# Shaping a minibinder against a bacterial DUF1801 protein

The binder covers a surface of strands and neighbouring loops on a bacterial DUF1801 domain-containing protein, where tyrosines and other greasy side chains lie beside polar and positively charged ones.

Target sequence: MTVHPGDLSVEAYLAAVPEQRRPALERLRELVHQHLPDHVEDMTYKMPSYSANGQVEVAFASQKQYISVYFLLPSVMQQHHDRLQGHNYGKCCLRFSHPDRIDWPLLADLLVTTRSAEDRSCS

Starting binder, 90 residues: MLSRKAILQLIIERGVRILEESGDPELAFREFMRLIDAFLRYYVRLEEAGLFEPEEGDDGQTAIPLAFDAIMEFLFRIHEFRVRQRRLNQ

In silico complex, binder last:
Amino acid sequence: MTVHPGDLSVEAYLAAVPEQRRPALERLRELVHQHLPDHVEDMTYKMPSYSANGQVEVAFASQKQYISVYFLLPSVMQQHHDRLQGHNYGKCCLRFSHPDRIDWPLLADLLVTTRSAEDRSCS
Amino acid sequence: MLSRKAILQLIIERGVRILEESGDPELAFREFMRLIDAFLRYYVRLEEAGLFEPEEGDDGQTAIPLAFDAIMEFLFRIHEFRVRQRRLNQ
């Protein structure tokens, strides 16, 4: 695999996020590694991204108004839709306005669901 | 006048149309990214010149984070396509 000039590491990304968010984003990175140990971590889309078979399945970013966490396999958030109520969510993302509002049990369950997902097409 | 979110949604739907017509996710993503690049060149320059400011309908975001949300949504749409393709090949 060729590394593109100017690619940032996830370590460099985390060093540059607001200090108030950094412990939570480091915890999030650790949680992703815990549940998706075989996924490839990179910065292909300018945010920490986690791929299986060359396809990004999870990503997260520190954005101006919130921390965004993306779950790109269609079944993952759909299986947990009742627990999404009360959160800021879209079709493939959860958004948290402050590190103290992060729903760690929900994120862990979404990662477990990602690991075992059967709608991951390799063909 | 379309909002930046509405323009990005049109770009997503264009990419999905290419994906469905070609059956080729790599081609569809490449063409989608060409439209994203054009979007960014236009709006980033306006923002840097002070000629365009984020609106409430854009979640207070500038063009770059809006474009990356759109990229993530398009990758989600590719996942949907691949799942459907697998089912049709059964």

Every structure and binding effect described here is a computed prediction, not a measurement. Each variant is compared with its parent, the best design so far, and its replacements are kept only if it comes out ahead. Replacements always refer to the binder, which faces the target mainly with helix 3.

## Variant 1

Q: What does P65D/L75Q, in helix 3, do?

A: It comes out far behind in the prediction. P65 only grazes target Q63, whereas D65 hydrogen-bonds to target Y66 and Y70 and forms a salt bridge with R95. L75 rests against target Y45 and L72, whereas Q75 hydrogen-bonds to target Q55. The binder sits differently, and the new polar bonds may not repay the lost hydrophobic packing. Neither replacement can be blamed alone.

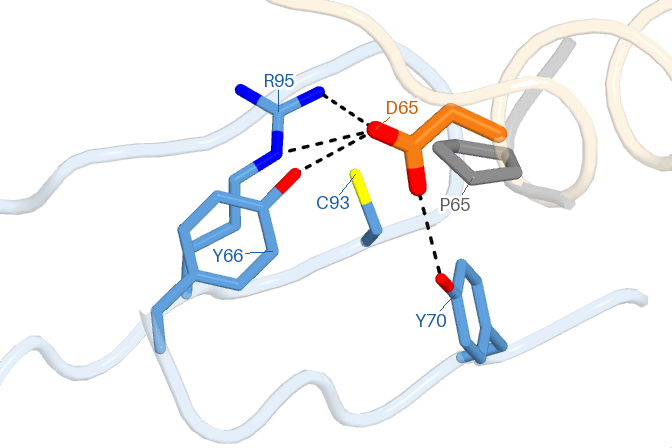
P65D near target Y66, Y70 and R95, with the parent overlaid on the variant's pose (old side chain gray, new orange, target residues blue). In every panel, a dashed line is a polar contact in that particular model; some don't hold up in repeat predictions, and the text doesn't count them.

## Variant 2

Q: How does D59N/D69Q, in the loop and helix 3, fare?

A: The predicted effect is strongly negative. In the parent, D59 hydrogen-bonds to target Y66, while D69 hydrogen-bonds to target Y70 and pairs with R95. The variant has no reliable placement. A neutral amide cannot form that salt bridge, a plausible cause, though both acids disappear together.

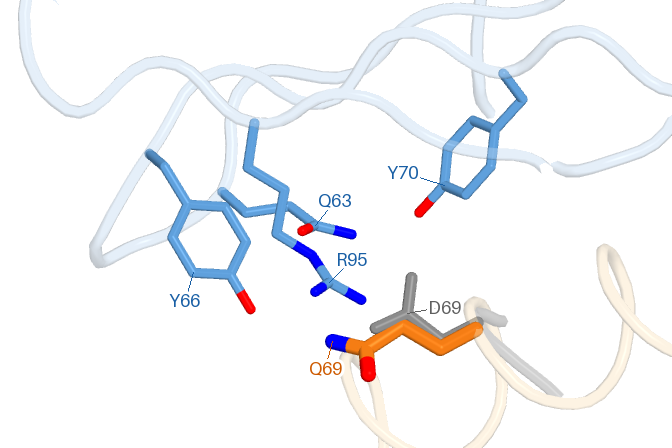
D69Q overlaid on the parent's pose, near target Y66, Y70 and R95.

## Variant 3

Q: What follows from F76H, in helix 3?

A: Predicted binding is reduced. Histidine keeps phenylalanine's contacts with target L72, P74, K91 and C92 and adds a hydrogen bond to the L72 backbone. Binder V83 also reaches target P74. These contacts do not explain the loss.

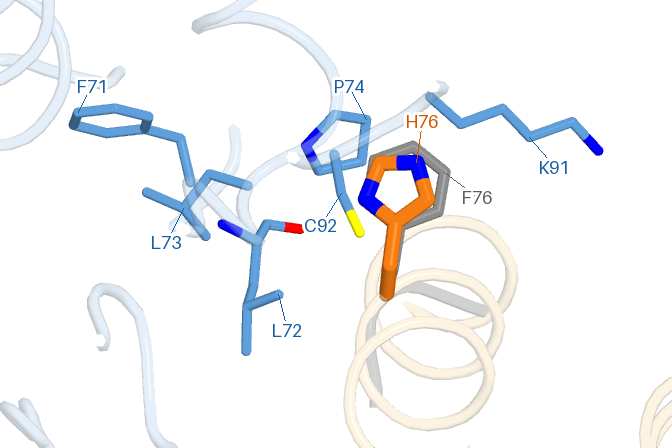
F76H among target L72, P74, K91 and C92.

## Variant 4

Q: And F76I, at the same position?

A: This is predicted to be very harmful. Where F76 lies against target L72, P74, K91 and C92, the variant yields no dependable arrangement. Isoleucine is hydrophobic too, but its branched shape may be a poor substitute for a flat ring.

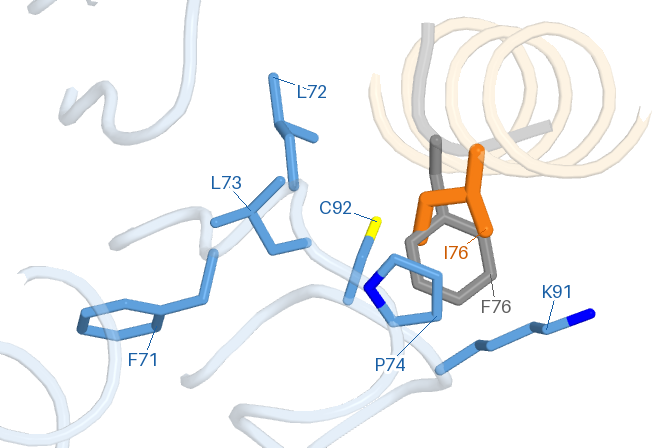
F76I beside target L72, P74, K91 and C92.

## Variant 5

Q: What happens with E73L/L75Y, both in helix 3?

A: Predicted binding is greatly reduced. E73 only brushes target K91 and C92, while L75 packs against target Y45 and L72. The variant cannot be placed with confidence. Tyrosine may be too bulky at 75, but the two effects are not separated.

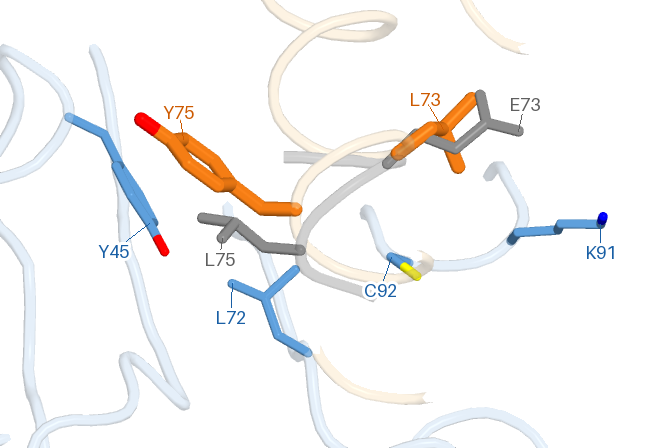
L75Y and E73L with target Y45, L72, K91 and C92.

## Variant 6

Q: What does K5R/Q61N, in helix 1 and the loop, do?

A: Predicted binding is essentially unchanged. K5 has no lasting contact, whereas R5 hydrogen-bonds to target Y66 but approaches the like-charged R95. Q61 skims the target's Q63–Y66 loop, and N61 bonds to its K64 backbone. Repulsion may offset the new bonds, or they may simply be worth little.

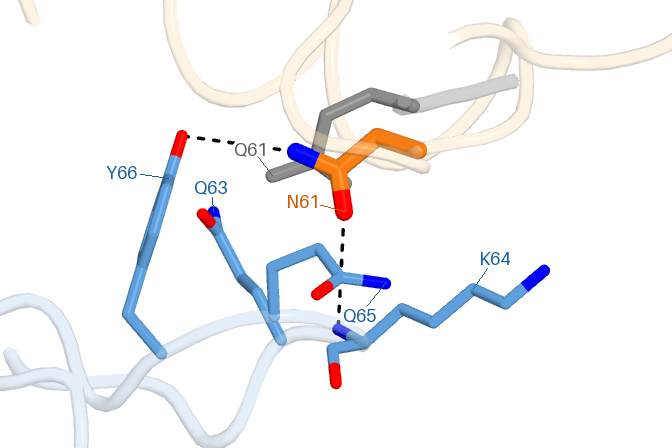
Q61N beside target Q63, K64, Q65 and Y66.

## Variant 7

Q: How does M72I, in helix 3, fare?

A: It falls far behind in the prediction. M72 nestles among target Y45, M47, Y70 and L72, and with isoleucine no trustworthy complex emerges. Methionine's long, flexible chain probably fits where a shorter, branched one cannot.

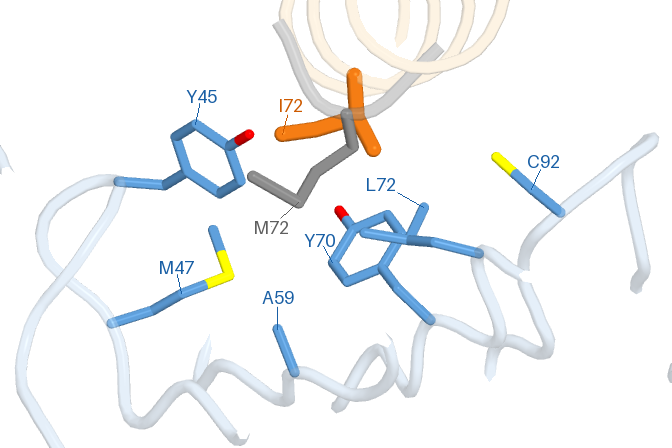
M72I among target Y45, M47, Y70 and L72.

## Variant 8

Q: What follows from F68Q/F76H, both in helix 3?

A: The pair comes out ahead in the prediction and becomes the parent. F68 packs against target Y45, K46 and M47. Q68 still touches M47 and adds hydrogen bonds to the target's Y45 backbone and Q63. H76 bonds to the target's L72 backbone and keeps P74 and C92, while binder V83 gains target P74.

Only F68Q distinguishes this design from variant 3, so glutamine appears to supply the gain, probably by satisfying polar groups that phenylalanine cannot.

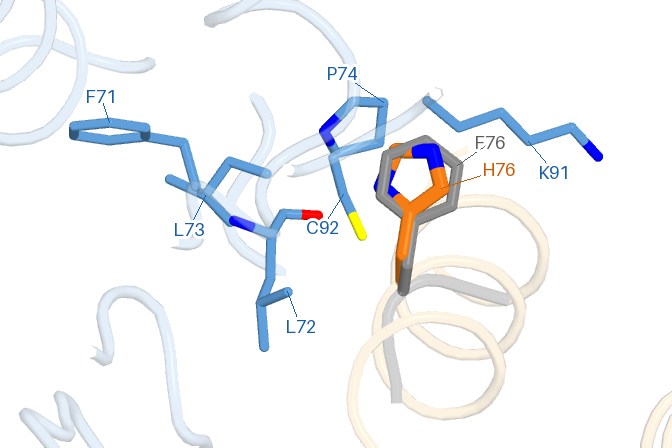
F76H with target L72, P74, K91 and C92.

## Variant 9

Q: What about D37N/I71V, in helices 2 and 3?

A: The pair is predicted to be harmless, with no gain. Position 37 makes no steady contact either way, and valine at 71 still leans on target Y45. Isoleucine's extra carbon seems dispensable.

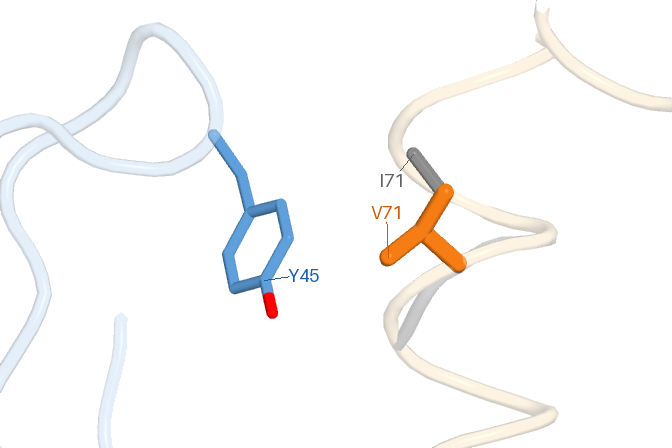
I71V beside target Y45.

## Variant 10

Q: What does D37T/E55Q, in helix 2 and the loop, do?

A: The predicted effect is neutral. Neither position engages the target before or after, so these two charges appear unimportant. Binder Q61 gains a hydrogen bond to target Q63, without evident benefit.

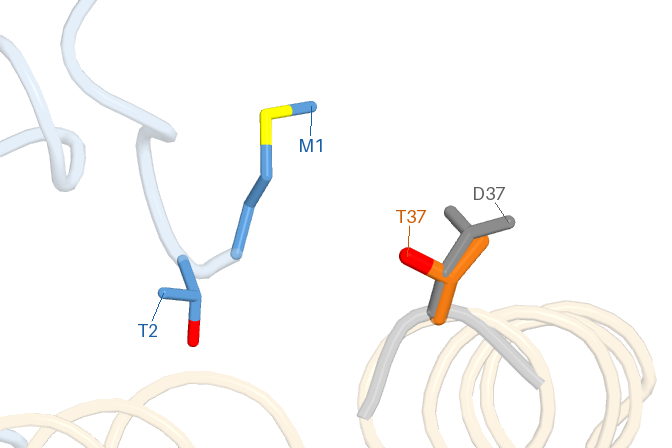
D37T with target M1 and T2.

## Variant 11

Q: How does Q61L, in the loop, fare?

A: It comes out level in the prediction. In this parent, Q61 bonds to the target's K64 backbone and touches Q65, while leucine merely skims that loop. Binder R82 gains packing against target Q55. The glutamine's contacts seem expendable.

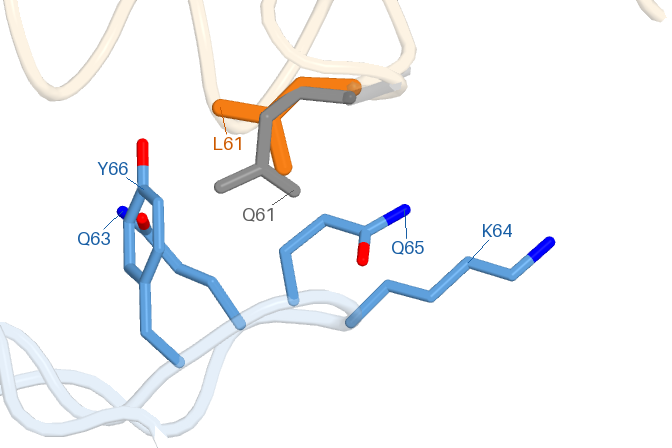
Q61L beside target Q63, K64, Q65 and Y66.

## Variant 12

Q: What happens with E73V/H76F, both in helix 3?

A: Predicted binding stays about the same. Either residue at 73 only grazes target C92. F76 gives up histidine's backbone bond but packs against target L72, P74, K91 and C92, and binder Q61 loses its bond to target K64. Alongside Q68, either ring seems acceptable, although E73V could mask a difference.

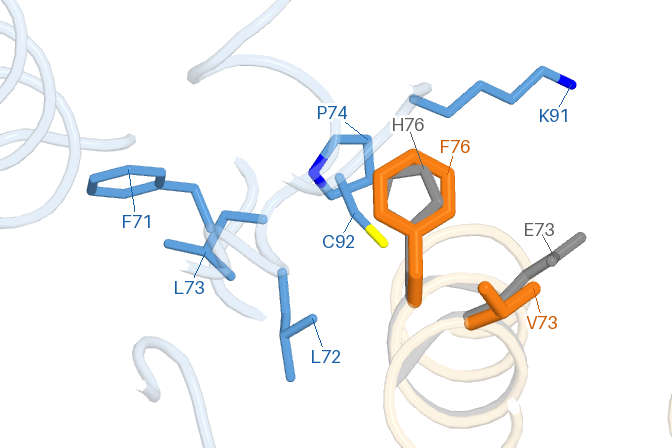
H76F and E73V near target L72, P74, K91 and C92.

## Variant 13

Q: And R41V, in helix 2?

A: It is predicted to be harmless but no help. Neither arginine nor valine holds a contact with the target, which probably explains the indifference.

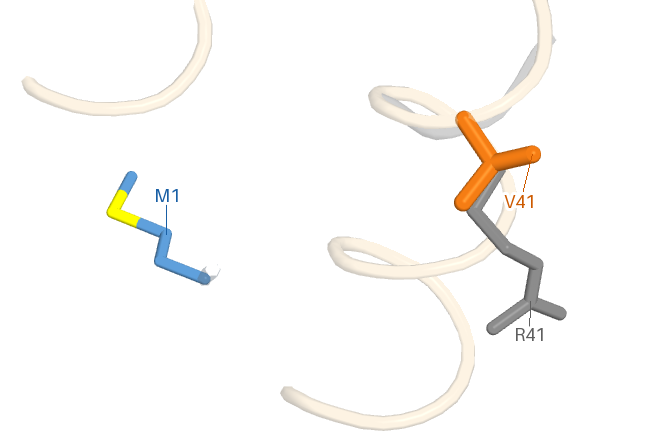
R41V with target M1.

## Variant 14

Q: What follows from E55G/G60L, both in the loop?

A: The predicted effect is negative. Position 55 remains out of contact, and L60 loses glycine's glancing approach to target K64 and Q65. Binder Q61 lets go of those residues, and binder R82 leaves target S121. Since variant 11 sheds the Q61 contacts harmlessly, the cause may be altered loop shape, which both adding and removing a glycine can bring about.

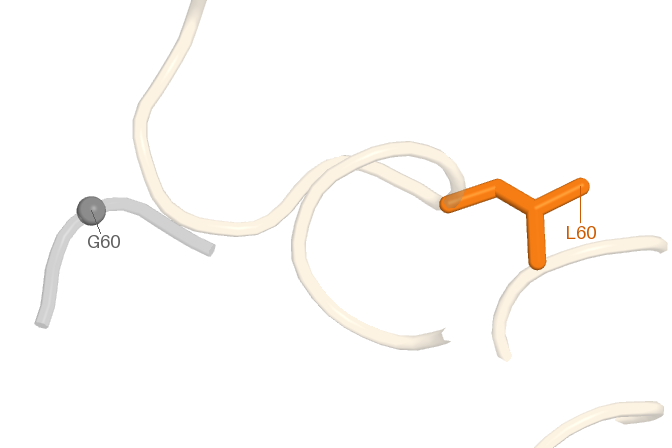
G60L, with the parent overlaid on the variant's pose and no target residue close enough to draw.

## Variant 15

Q: What does P65D, in helix 3, do on its own?

A: Predicted binding is improved, and this variant becomes the parent. P65 simply packs against target Q63. D65 keeps that contact, bonds to Q63 through its own backbone, and hydrogen-bonds to the target's K64 backbone. Binder T62 now touches target K64, while binder Q61 releases K64 and Q65.

Proline lacks a backbone NH, so replacing it plausibly frees a useful donor. The result casts suspicion on L75Q in variant 1, although that variant has a different parent.

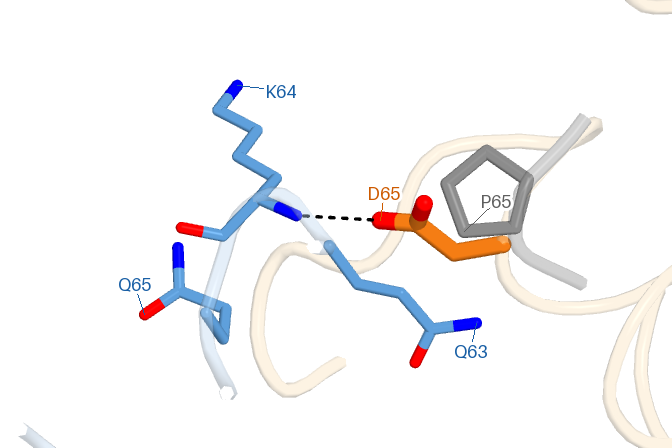
P65D beside target Q63, K64 and Q65.

## Variant 16

Q: How does E48S/T62S, in helix 2 and the loop, fare?

A: Predicted binding is about unchanged. Position 48 has no steady contact either way. Serine, lacking threonine's methyl group, only brushes target K64, so that packing seems to count for little.

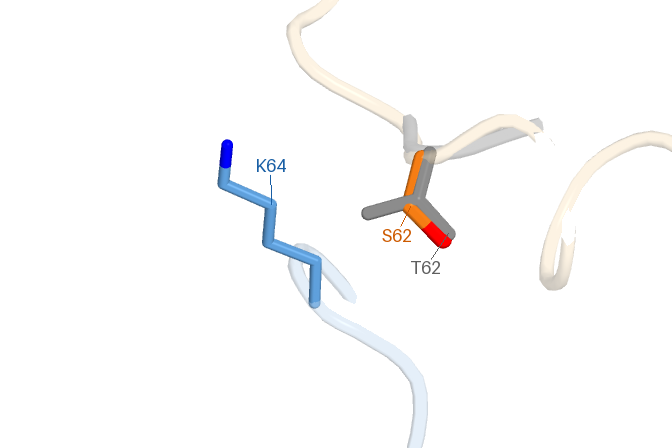
T62S beside target K64.

## Variant 17

Q: What happens with H76D, in helix 3?

A: It comes out behind in the prediction. Aspartate keeps target C92 but loses the L72 backbone bond and the P74 packing, and binder V83 also leaves P74. Both D76 and binder E80 form salt bridges with target K91. These charge pairs apparently cannot make up for a ring on this largely nonpolar patch.

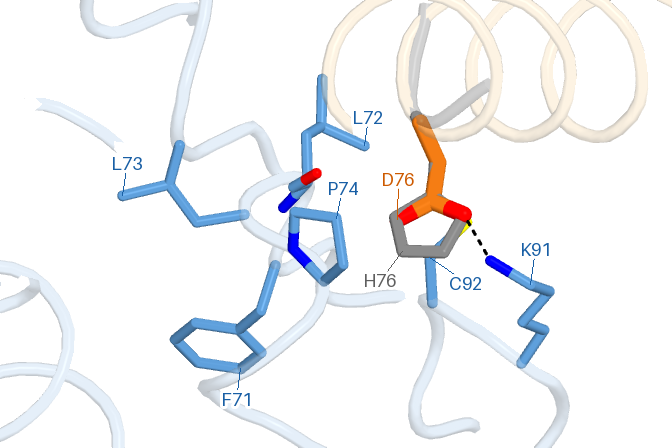
H76D near target L72, P74, K91 and C92.

## Variant 18

Q: What about M72V, in helix 3?

A: The replacement is predicted to be harmful. Valine still touches target Y70 and L72 but falls short of Y45 and M47. Binder Q61 loses target Y66, and binder V83 loses target P74. As with isoleucine, a short, branched side chain seems unable to fill methionine's place.

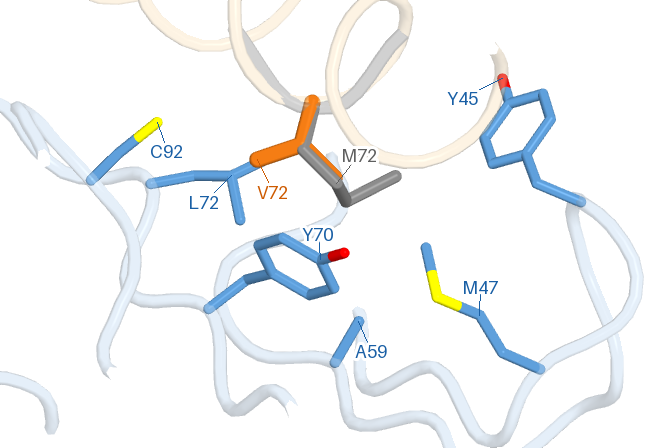
M72V among target Y45, M47, Y70 and L72.

## Variant 19

Q: What does L75M/R82P, both in helix 3, do?

A: Predicted binding is reduced. M75 touches target V56 instead of Y45 and L72. R82 packs against and hydrogen-bonds to target Q55, whereas P82 only grazes target S121, and binder V83 loses target P74. Proline may also distort the helix, so either replacement could be responsible.

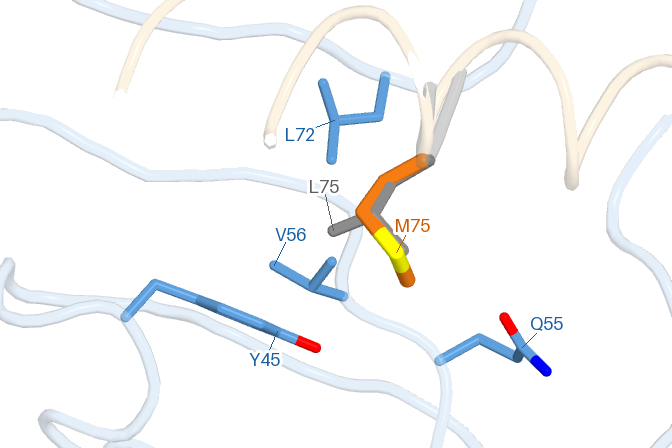
L75M with target Y45, Q55, V56 and L72.

## The resulting design

The best design overall is variant 15, which carries P65D/F68Q/F76H. It comes out far ahead of the starting binder in the prediction, with a confidently modelled interface.

Final sequence: MLSRKAILQLIIERGVRILEESGDPELAFREFMRLIDAFLRYYVRLEEAGLFEPEEGDDGQTAIDLAQDAIMEFLHRIHEFRVRQRRLNQ

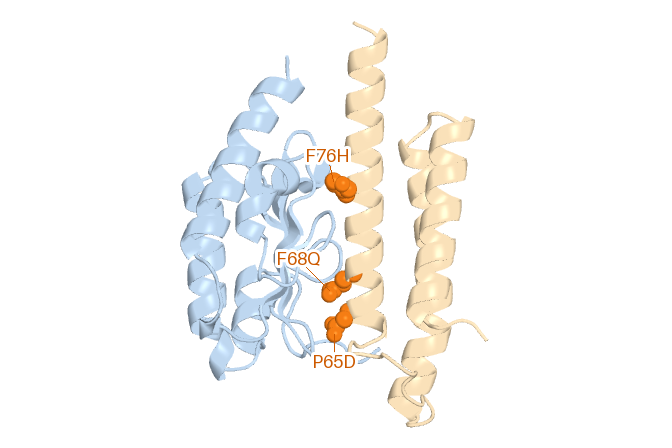
The final complex, with the target pale blue, the binder pale orange and side chains that differ from the start as orange spheres.

## What this target wants

The predictions favor a helix with a hydrophobic centre and polar anchors. Binder position 72 needs methionine's reach among target Y45, M47, Y70 and L72. Position 76 prefers a ring, histidine or phenylalanine, against target P74 and C92. Leucine at 75 is the safest choice against target Y45 and L72, though its alternatives appear only in pairs.

Toward the target's Q63 loop, the predictions favor hydrogen bonding from binder D65 and Q68. Binder D69, paired with target R95, and D59, bonded to target Y66, are worth keeping, although their contributions are not separated. Binder F29 and H79 also pack against the target but remain untested.

Avoid isoleucine or valine at binder position 72, and isoleucine or aspartate at 76. Be wary of moving the loop's glycine or putting proline at 82. Binder positions 37, 41, 48, 61 and 62 tolerate the replacements tried but offer no predicted gain. New hydrogen bonds and salt bridges are no guarantee of better predicted binding, particularly when they cost central packing.